Target, autoinducer-2 (AI-2) modifying protein LsrG from Enterobacteriaceae: MHVTLVEINVHEDKIDEFIEVFRQNHLGSVQEEGNLRFDVLQDPEVNSRFYIYEAYKDEDAVAFHKTTPTTKPVSRNWNL

Starting antibody Fv, numbered sequentially along each chain: VH: QVQLQQSGPEDVKPGASVKISCKASGYSFSSSYTTTNWVKQSPGKGLEWLAHILLSGNTYYNPSLKSRATLTVDKSSSTVYLELRSLTSEDSSVYYCARIVYSGGNHRLAYWGQGTTVTVSS VL: DIVMTQTPSSLPVSLGDQASISCRSSQSLDEFLGFYFLEWYLQKPGQSPKLLIYKASTRASGVPDRFSGSGSGTDFTLKISRVEAEDLGIYYCFQGSNLPFTFGAGTKLELK

Predicted structure:
Amino acid sequence: MHVTLVEINVHEDKIDEFIEVFRQNHLGSVQEEGNLRFDVLQDPEVNSRFYIYEAYKDEDAVAFHKTTPTTKPVSRNWNL
Amino acid sequence: QVQLQQSGPEDVKPGASVKISCKASGYSFSSSYTTTNWVKQSPGKGLEWLAHILLSGNTYYNPSLKSRATLTVDKSSSTVYLELRSLTSEDSSVYYCARIVYSGGNHRLAYWGQGTTVTVSS
Amino acid sequence: DIVMTQTPSSLPVSLGDQASISCRSSQSLDEFLGFYFLEWYLQKPGQSPKLLIYKASTRASGVPDRFSGSGSGTDFTLKISRVEAEDLGIYYCFQGSNLPFTFGAGTKLELK
């Protein structure tokens, strides 16, 4: 099982866009056979700070995830 | 004030294609990512979600469309298009576009087009 | 596909009554940011649907406080504390948590 936790700090002007982009990424990711979890979390005290909790069956499932169309919009710098 | 304006009614024969437009006015499709949804309403069947598209062009389709639909976006005109192919009488319905946008963290703004009637008749 | 079952299909009321509409999903809905994307819409004759409630319990802007939503997991409820004439129409629940997204079949709120 491969697990990652990623912290993302989002510029205030991009929070609504970030939420929708990562909602799309969540929806695509949870349909992948090798995906076990894809959670988007928001810090309750710092509304611009988010965490992505991901779990996959193995490294092949992670590699597959990285090739999907839903992951391409999320590879931008959100803190600009 | 945001308004979604859809293209006018379509009267077509079985096997044809239609392309329905949904244009936003009073709001620029700026760099913000917003999702446009398409919803079908047949008499007696209620509402069916069909598909959605981001301004990035990223799309998801209801499998019930059997790959007969294509969504596209024209950012310069703030217009989203739904193309439906290989139409049958079962496709005769009203088609809505809708946008749901989070603003200020806790609000959800929902904008719906007026609907486009598609009639498929032999 | 997740089936959203609304009950009742028709709800006759008198003005001023409390109304309650149930929506049950065939499986537990996925959460996003700790919320269910469970929504309630009202459609009046000849009009587009109008959003009333999102995230199961949050009222959309401009929606009167007589509307309230609740629920979690598989069981969701819309309540109207005192029905007014402008509340008549067809109510739909909608899940945006799991693809493909699905609507309930609708509940017609109508005068007795």

All structures and binding changes here are computed predictions, not measurements.

## Heavy-chain S103A

In simulations of the complex, the heavy-chain S103A variant is predicted to bind about as favorably as the starting design. Ser103 in CDR-H3 only grazes target Asp16, and alanine makes no lasting contact. Contacts change elsewhere, including a new salt bridge from light-chain Lys55 to Asp16, but the starting sequence remains the working design.

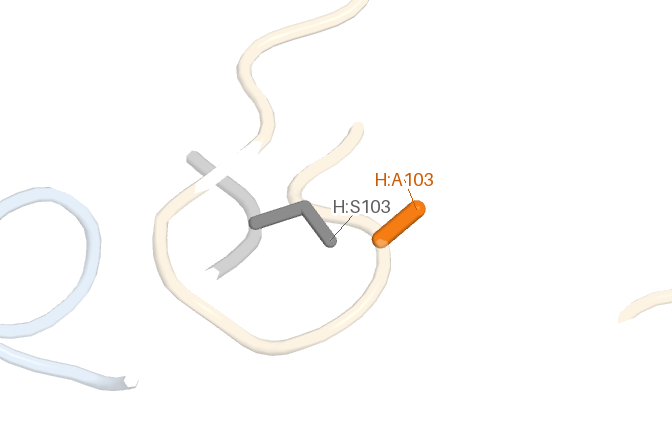
Heavy-chain S103A, with the old side chain gray and the new one orange; target residues, blue in these close-ups, are too distant to appear. The close-ups each come from a single predicted structure, whose polar contacts are dashed; the text goes by what most predictions agree on, which may be fewer bonds.

## Heavy-chain G104E

The short version for heavy-chain G104E: likely no change in predicted binding. Gly104 brushes target Asp16, while glutamate finds no steady partner. The pose shifts, adding heavy-chain contacts with target Glu17, Gly28 and Pro73 but separating light-chain Leu99 from target Leu27 and Gln31. These changes may cancel out, and Gly104 stays.

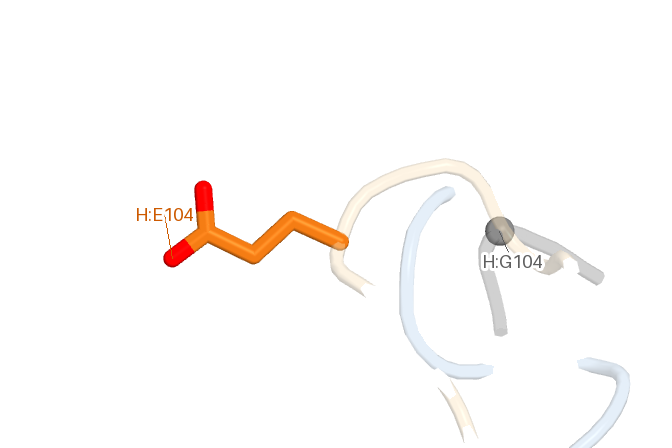
Heavy-chain G104E, with no target residue near enough to draw.

## Light-chain D30H

Light-chain D30H is a probable improvement on the target. Asp30 in CDR-L1 sits at the fringe of target His26 and Val30, whereas histidine rests against Val30. A largely neutral ring plausibly suits this nonpolar side chain better than a carboxylate does. His30 enters the working design.

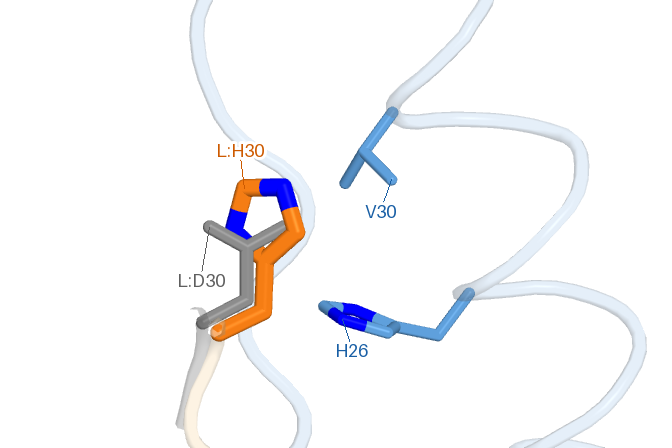
Light-chain D30H beside target His26 and Val30.

## Heavy-chain Y102F and light-chain H30L

The heavy-chain Y102F/light-chain H30L variant is predicted to bind less favorably than the working design. Heavy-chain Tyr102 has no stable contact by now, and phenylalanine lies against target Asp16, Glu17 and Glu20, an acidic patch for a nonpolar ring. Light-chain Leu30 loses the Val30 contact, and the backbone hydrogen bond from light-chain Leu33 to target Val40 also goes. Either substitution could be responsible, and neither is kept.

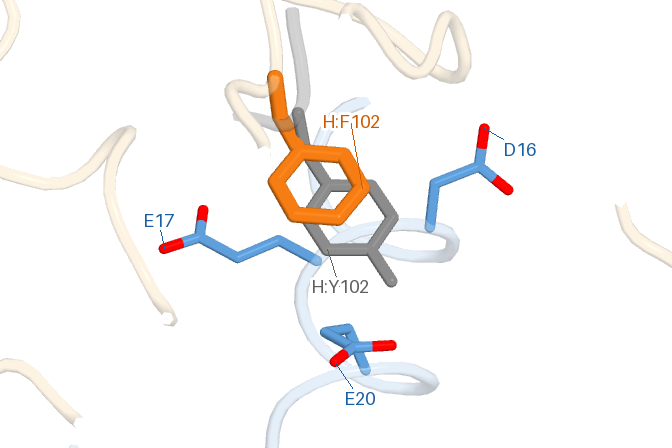
Heavy-chain Y102F with target Asp16, Glu17 and Glu20.

## Light-chain G96E

For light-chain G96E, binding is expected to be about unchanged. Gly96 in CDR-L3 hydrogen-bonds to target Arg23 through its backbone, and glutamate keeps that bond while adding a salt bridge to the same arginine. Light-chain Leu99 loses its contact with target Leu27, which may offset the gain. Gly96 is retained.

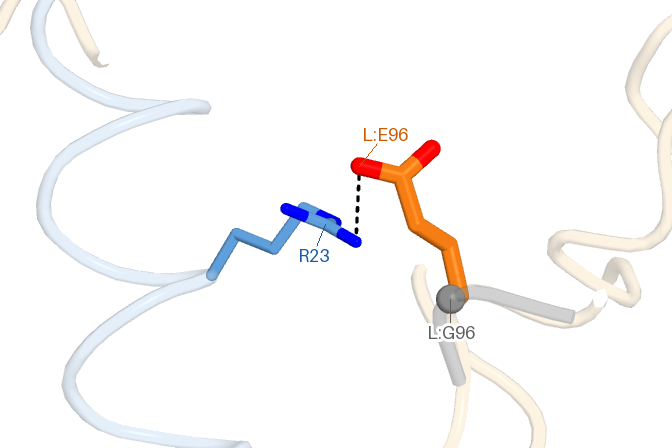
Light-chain G96E next to target Arg23.

## Heavy-chain Y102N and light-chain L33I

Heavy-chain Y102N/light-chain L33I: probable improvement. Heavy-chain Asn102 skims target Asp16, replacing an unengaged ring with a small polar group. Light-chain Ile33 keeps leucine's contacts with target Ile19, Val40 and Phe50 and its backbone bond to Val40, but trades Leu41 for Gln42. The branched side chain may fit well between helix and strands, though the credit cannot be divided. Both substitutions carry forward.

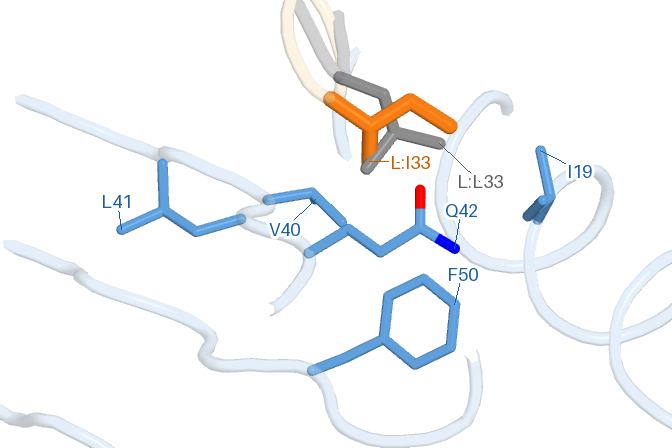
Light-chain L33I among target Ile19, Val40, Leu41, Gln42 and Phe50.

## Heavy-chain Y33R and light-chain F101Y

In the modelled complex, heavy-chain Y33R/light-chain F101Y is expected to bind less favorably than the working design. Heavy-chain Tyr33 in CDR-H1 covers target Glu17, Glu20, Val21 and Pro73, whereas arginine forms a salt bridge with Asp13. Light-chain residue 101 exchanges its nonpolar contact with target Leu27 for hydrogen bonds to Glu20, Arg23 and Gln24. The antibody adopts a different pose, in which the polar bonds apparently fail to repay the lost packing. The pair is dropped.

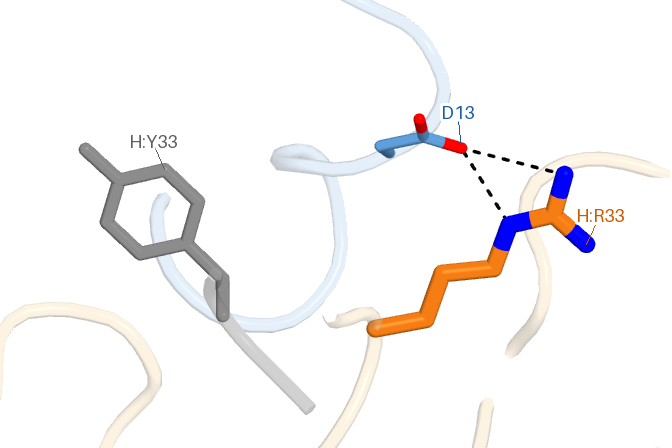
Heavy-chain Y33R with target Asp13.

## Heavy-chain Y60I and light-chain F32E

The short version for heavy-chain Y60I/light-chain F32E: far worse predicted binding. No reliable pose emerges, so only the old contacts offer clues. Heavy-chain Tyr60 is marginally engaged, but light-chain Phe32 nestles among target Ile19, Phe22, Arg23, His26 and Val40. A charge in that largely hydrophobic pocket is the likelier culprit, although it is not tested alone. Neither substitution is kept.

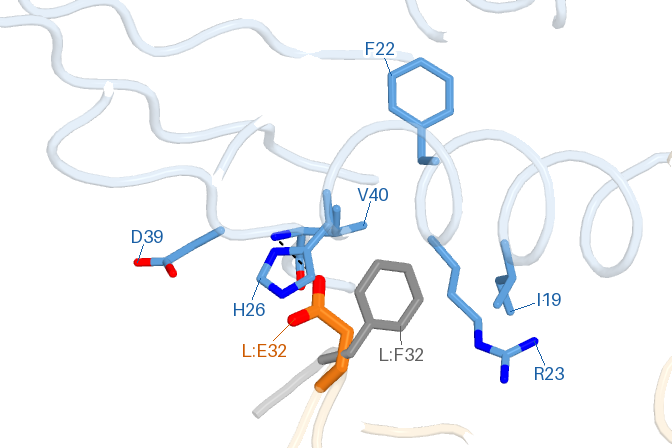
Light-chain F32E with target Ile19, Phe22, Arg23, His26, Asp39 and Val40.

## Light-chain F32W and S97W

Light-chain F32W/S97W is a probable severe impairment. The variant has no dependable pose. Tryptophan may be too large for the pocket that holds Phe32, or it may crowd target Leu27, which Ser97 only just reaches. The two effects cannot be separated, and the working design stands.

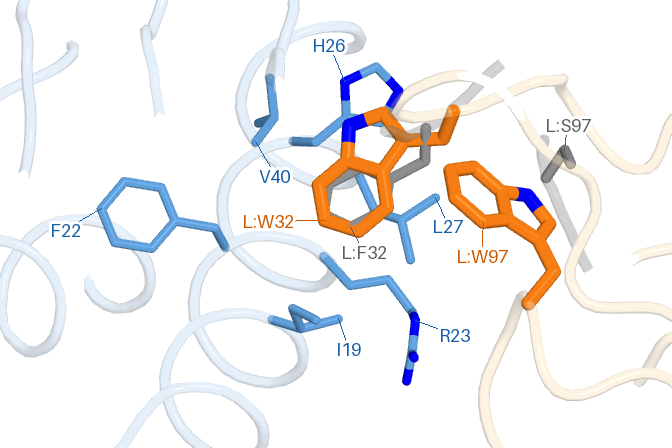
Light-chain F32W/S97W with target Ile19, Phe22, Arg23, His26, Leu27 and Val40.

## Heavy-chain Y60R

Simulations predict that the heavy-chain Y60R variant will bind more favorably than the working design. Tyr60 in CDR-H2 makes only glancing contact with target Gln24, Gly28, Gln31 and Thr70. Arginine hydrogen-bonds to both the backbone and the side chain of Gln24, presumably helped by its reach and multiple donors. Arg60 joins the working design.

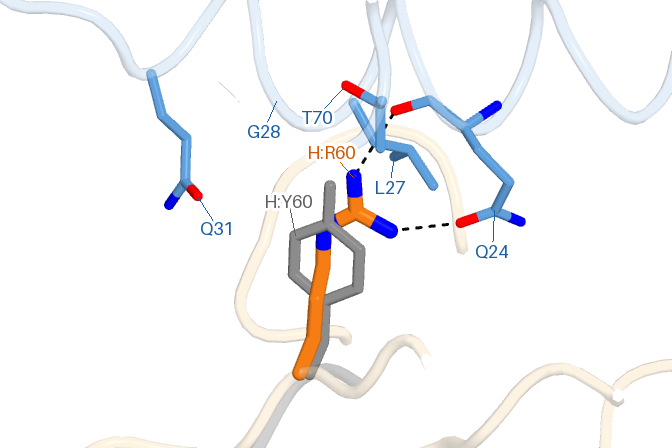
Heavy-chain Y60R near target Gln24, Leu27, Gly28, Gln31 and Thr70.

## Light-chain F32L

For light-chain F32L, binding is expected to be much worse. Leucine still meets target Arg23, His26 and Val40 but loses phenylalanine's contacts with Ile19 and Phe22. This single substitution suggests that hydrophobicity is not enough, and that the pocket needs the size and shape of the ring. Phe32 stays.

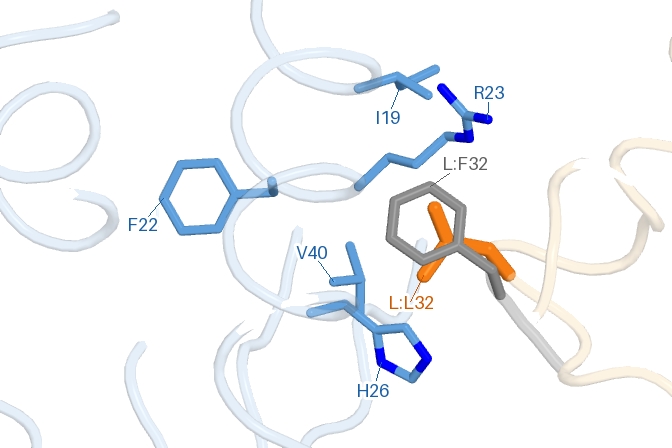
Light-chain F32L among target Ile19, Phe22, Arg23, His26 and Val40.

## Light-chain F37K

Light-chain F37K on the target: probably a large impairment. Phe37 in CDR-L1 lies against target Arg23, where an aromatic ring can interact favorably with the positive charge. The lysine variant cannot be placed with confidence, possibly because it removes the ring and brings like charges together. Phe37 is retained.

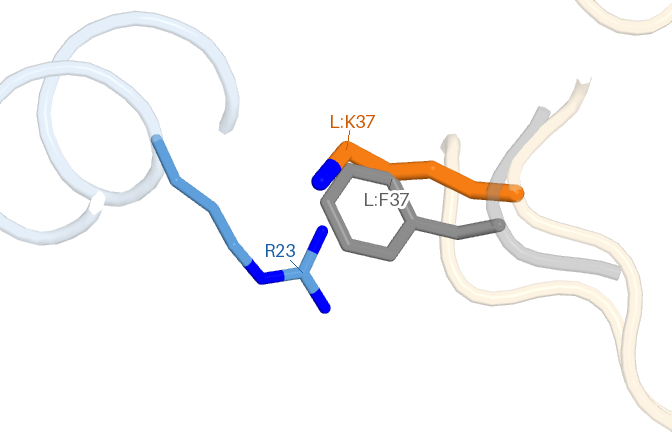
Light-chain F37K overlaid on the earlier pose, beside target Arg23.

## Heavy-chain L54F

The heavy-chain L54F variant is computed to bind less favorably than the working design. Leucine and phenylalanine both rest on target Gln24 from CDR-H2, so the added bulk gains no new partner. The contacts do not explain the decline, and Leu54 stays.

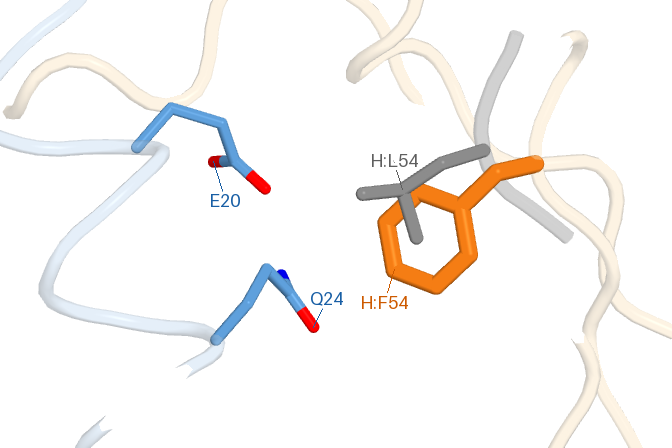
Heavy-chain L54F near target Glu20 and Gln24.

## Heavy-chain R60L and light-chain G96Y

The short version for heavy-chain R60L/light-chain G96Y: far worse modelled binding. Heavy-chain Leu60 cannot make arginine's hydrogen bonds and hardly reaches target Gln24. Light-chain Tyr96 keeps the backbone bond to target Arg23 and adds side-chain contact, while light-chain contacts with target Val30 and Gln31 disappear. Losing the Gln24 bonds probably matters, but the tyrosine may contribute too. Both substitutions are discarded.

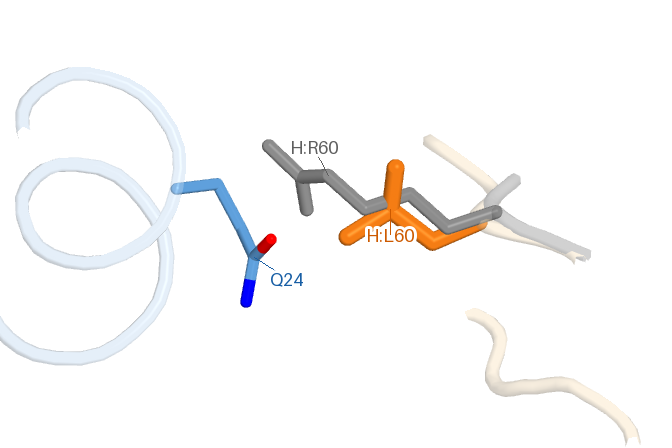
Heavy-chain R60L beside target Gln24.

## Heavy-chain N58M

Heavy-chain N58M is a probable wash. Asn58 in CDR-H2 has no persistent contact, and the longer methionine reaches target Gln24 and Thr70. A flexible nonpolar chain against polar residues may simply be worth little. The working design keeps Asn58.

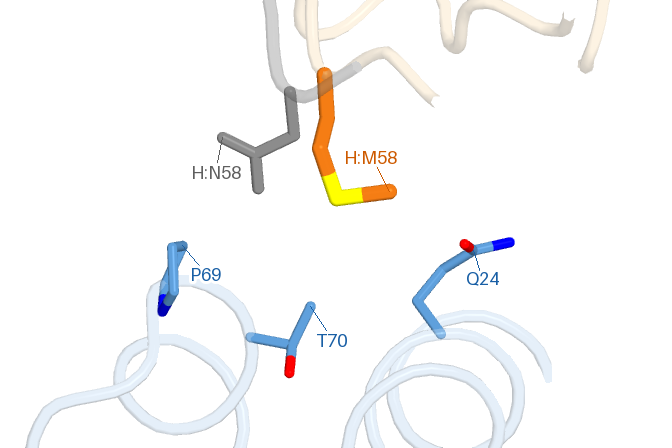
Heavy-chain N58M with target Gln24, Pro69 and Thr70.

## Heavy-chain Y33I and light-chain I33M

In simulations, heavy-chain Y33I/light-chain I33M is predicted to bind more favorably than the working design. Heavy-chain Ile33 contacts target Asp16, Glu17 and Glu20, as tyrosine does just before it. Light-chain Met33 keeps target Ile19, Val40 and Gln42 but gives up Phe50 and the backbone bond to Val40. These contacts do not account for the gain, and neither substitution is tested alone. Both are kept.

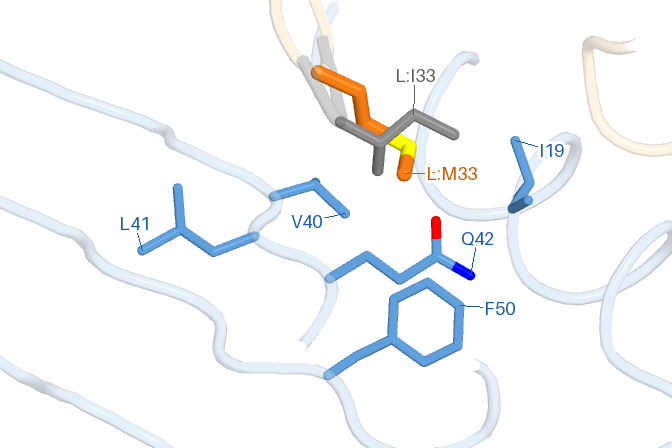
Light-chain I33M with target Ile19, Val40, Leu41, Gln42 and Phe50.

## Final design and target preferences

The best design carries heavy-chain Y33I/Y60R/Y102N and light-chain D30H/L33M. It is predicted to bind far better than the start, with moderate confidence in the modelled interface.

Final sequence: VH: QVQLQQSGPEDVKPGASVKISCKASGYSFSSSITTTNWVKQSPGKGLEWLAHILLSGNTRYNPSLKSRATLTVDKSSSTVYLELRSLTSEDSSVYYCARIVNSGGNHRLAYWGQGTTVTVSS VL: DIVMTQTPSSLPVSLGDQASISCRSSQSLHEFMGFYFLEWYLQKPGQSPKLLIYKASTRASGVPDRFSGSGSGTDFTLKISRVEAEDLGIYYCFQGSNLPFTFGAGTKLELK

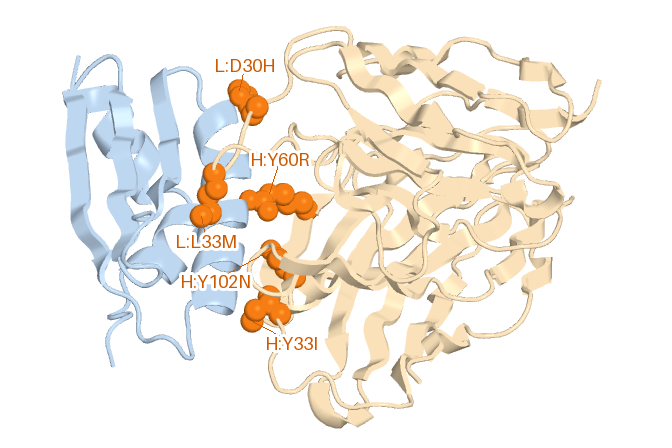
The final complex, with the target pale blue, the binder pale orange and side chains that differ from the start as orange spheres.

The predictions favor an interface anchored by CDR-L1. Light-chain position 32 calls for phenylalanine in the pocket around target Ile19, Phe22 and Val40, and position 37 for an aromatic ring against Arg23. A medium-sized hydrophobic residue at light-chain 33 covers Ile19 and Val40, and histidine at 30 suits Val30. Light-chain Leu99 and Phe101 supply nonpolar contact with target Leu27.

On the heavy chain, the predictions favor arginine at 60 to hydrogen-bond with target Gln24, and leucine over phenylalanine at 54. Isoleucine at 33 and asparagine at 102 fit, though each is supported only as half of a pair.

The clearest things to avoid are shrinking light-chain Phe32 and putting lysine at light-chain 37. Paired substitutions also caution against glutamate or tryptophan at light-chain 32 and aliphatic residues at heavy-chain 60. An extra contact, whether a salt bridge from light-chain 96 or packing from heavy-chain 58, is not enough by itself to improve predicted binding.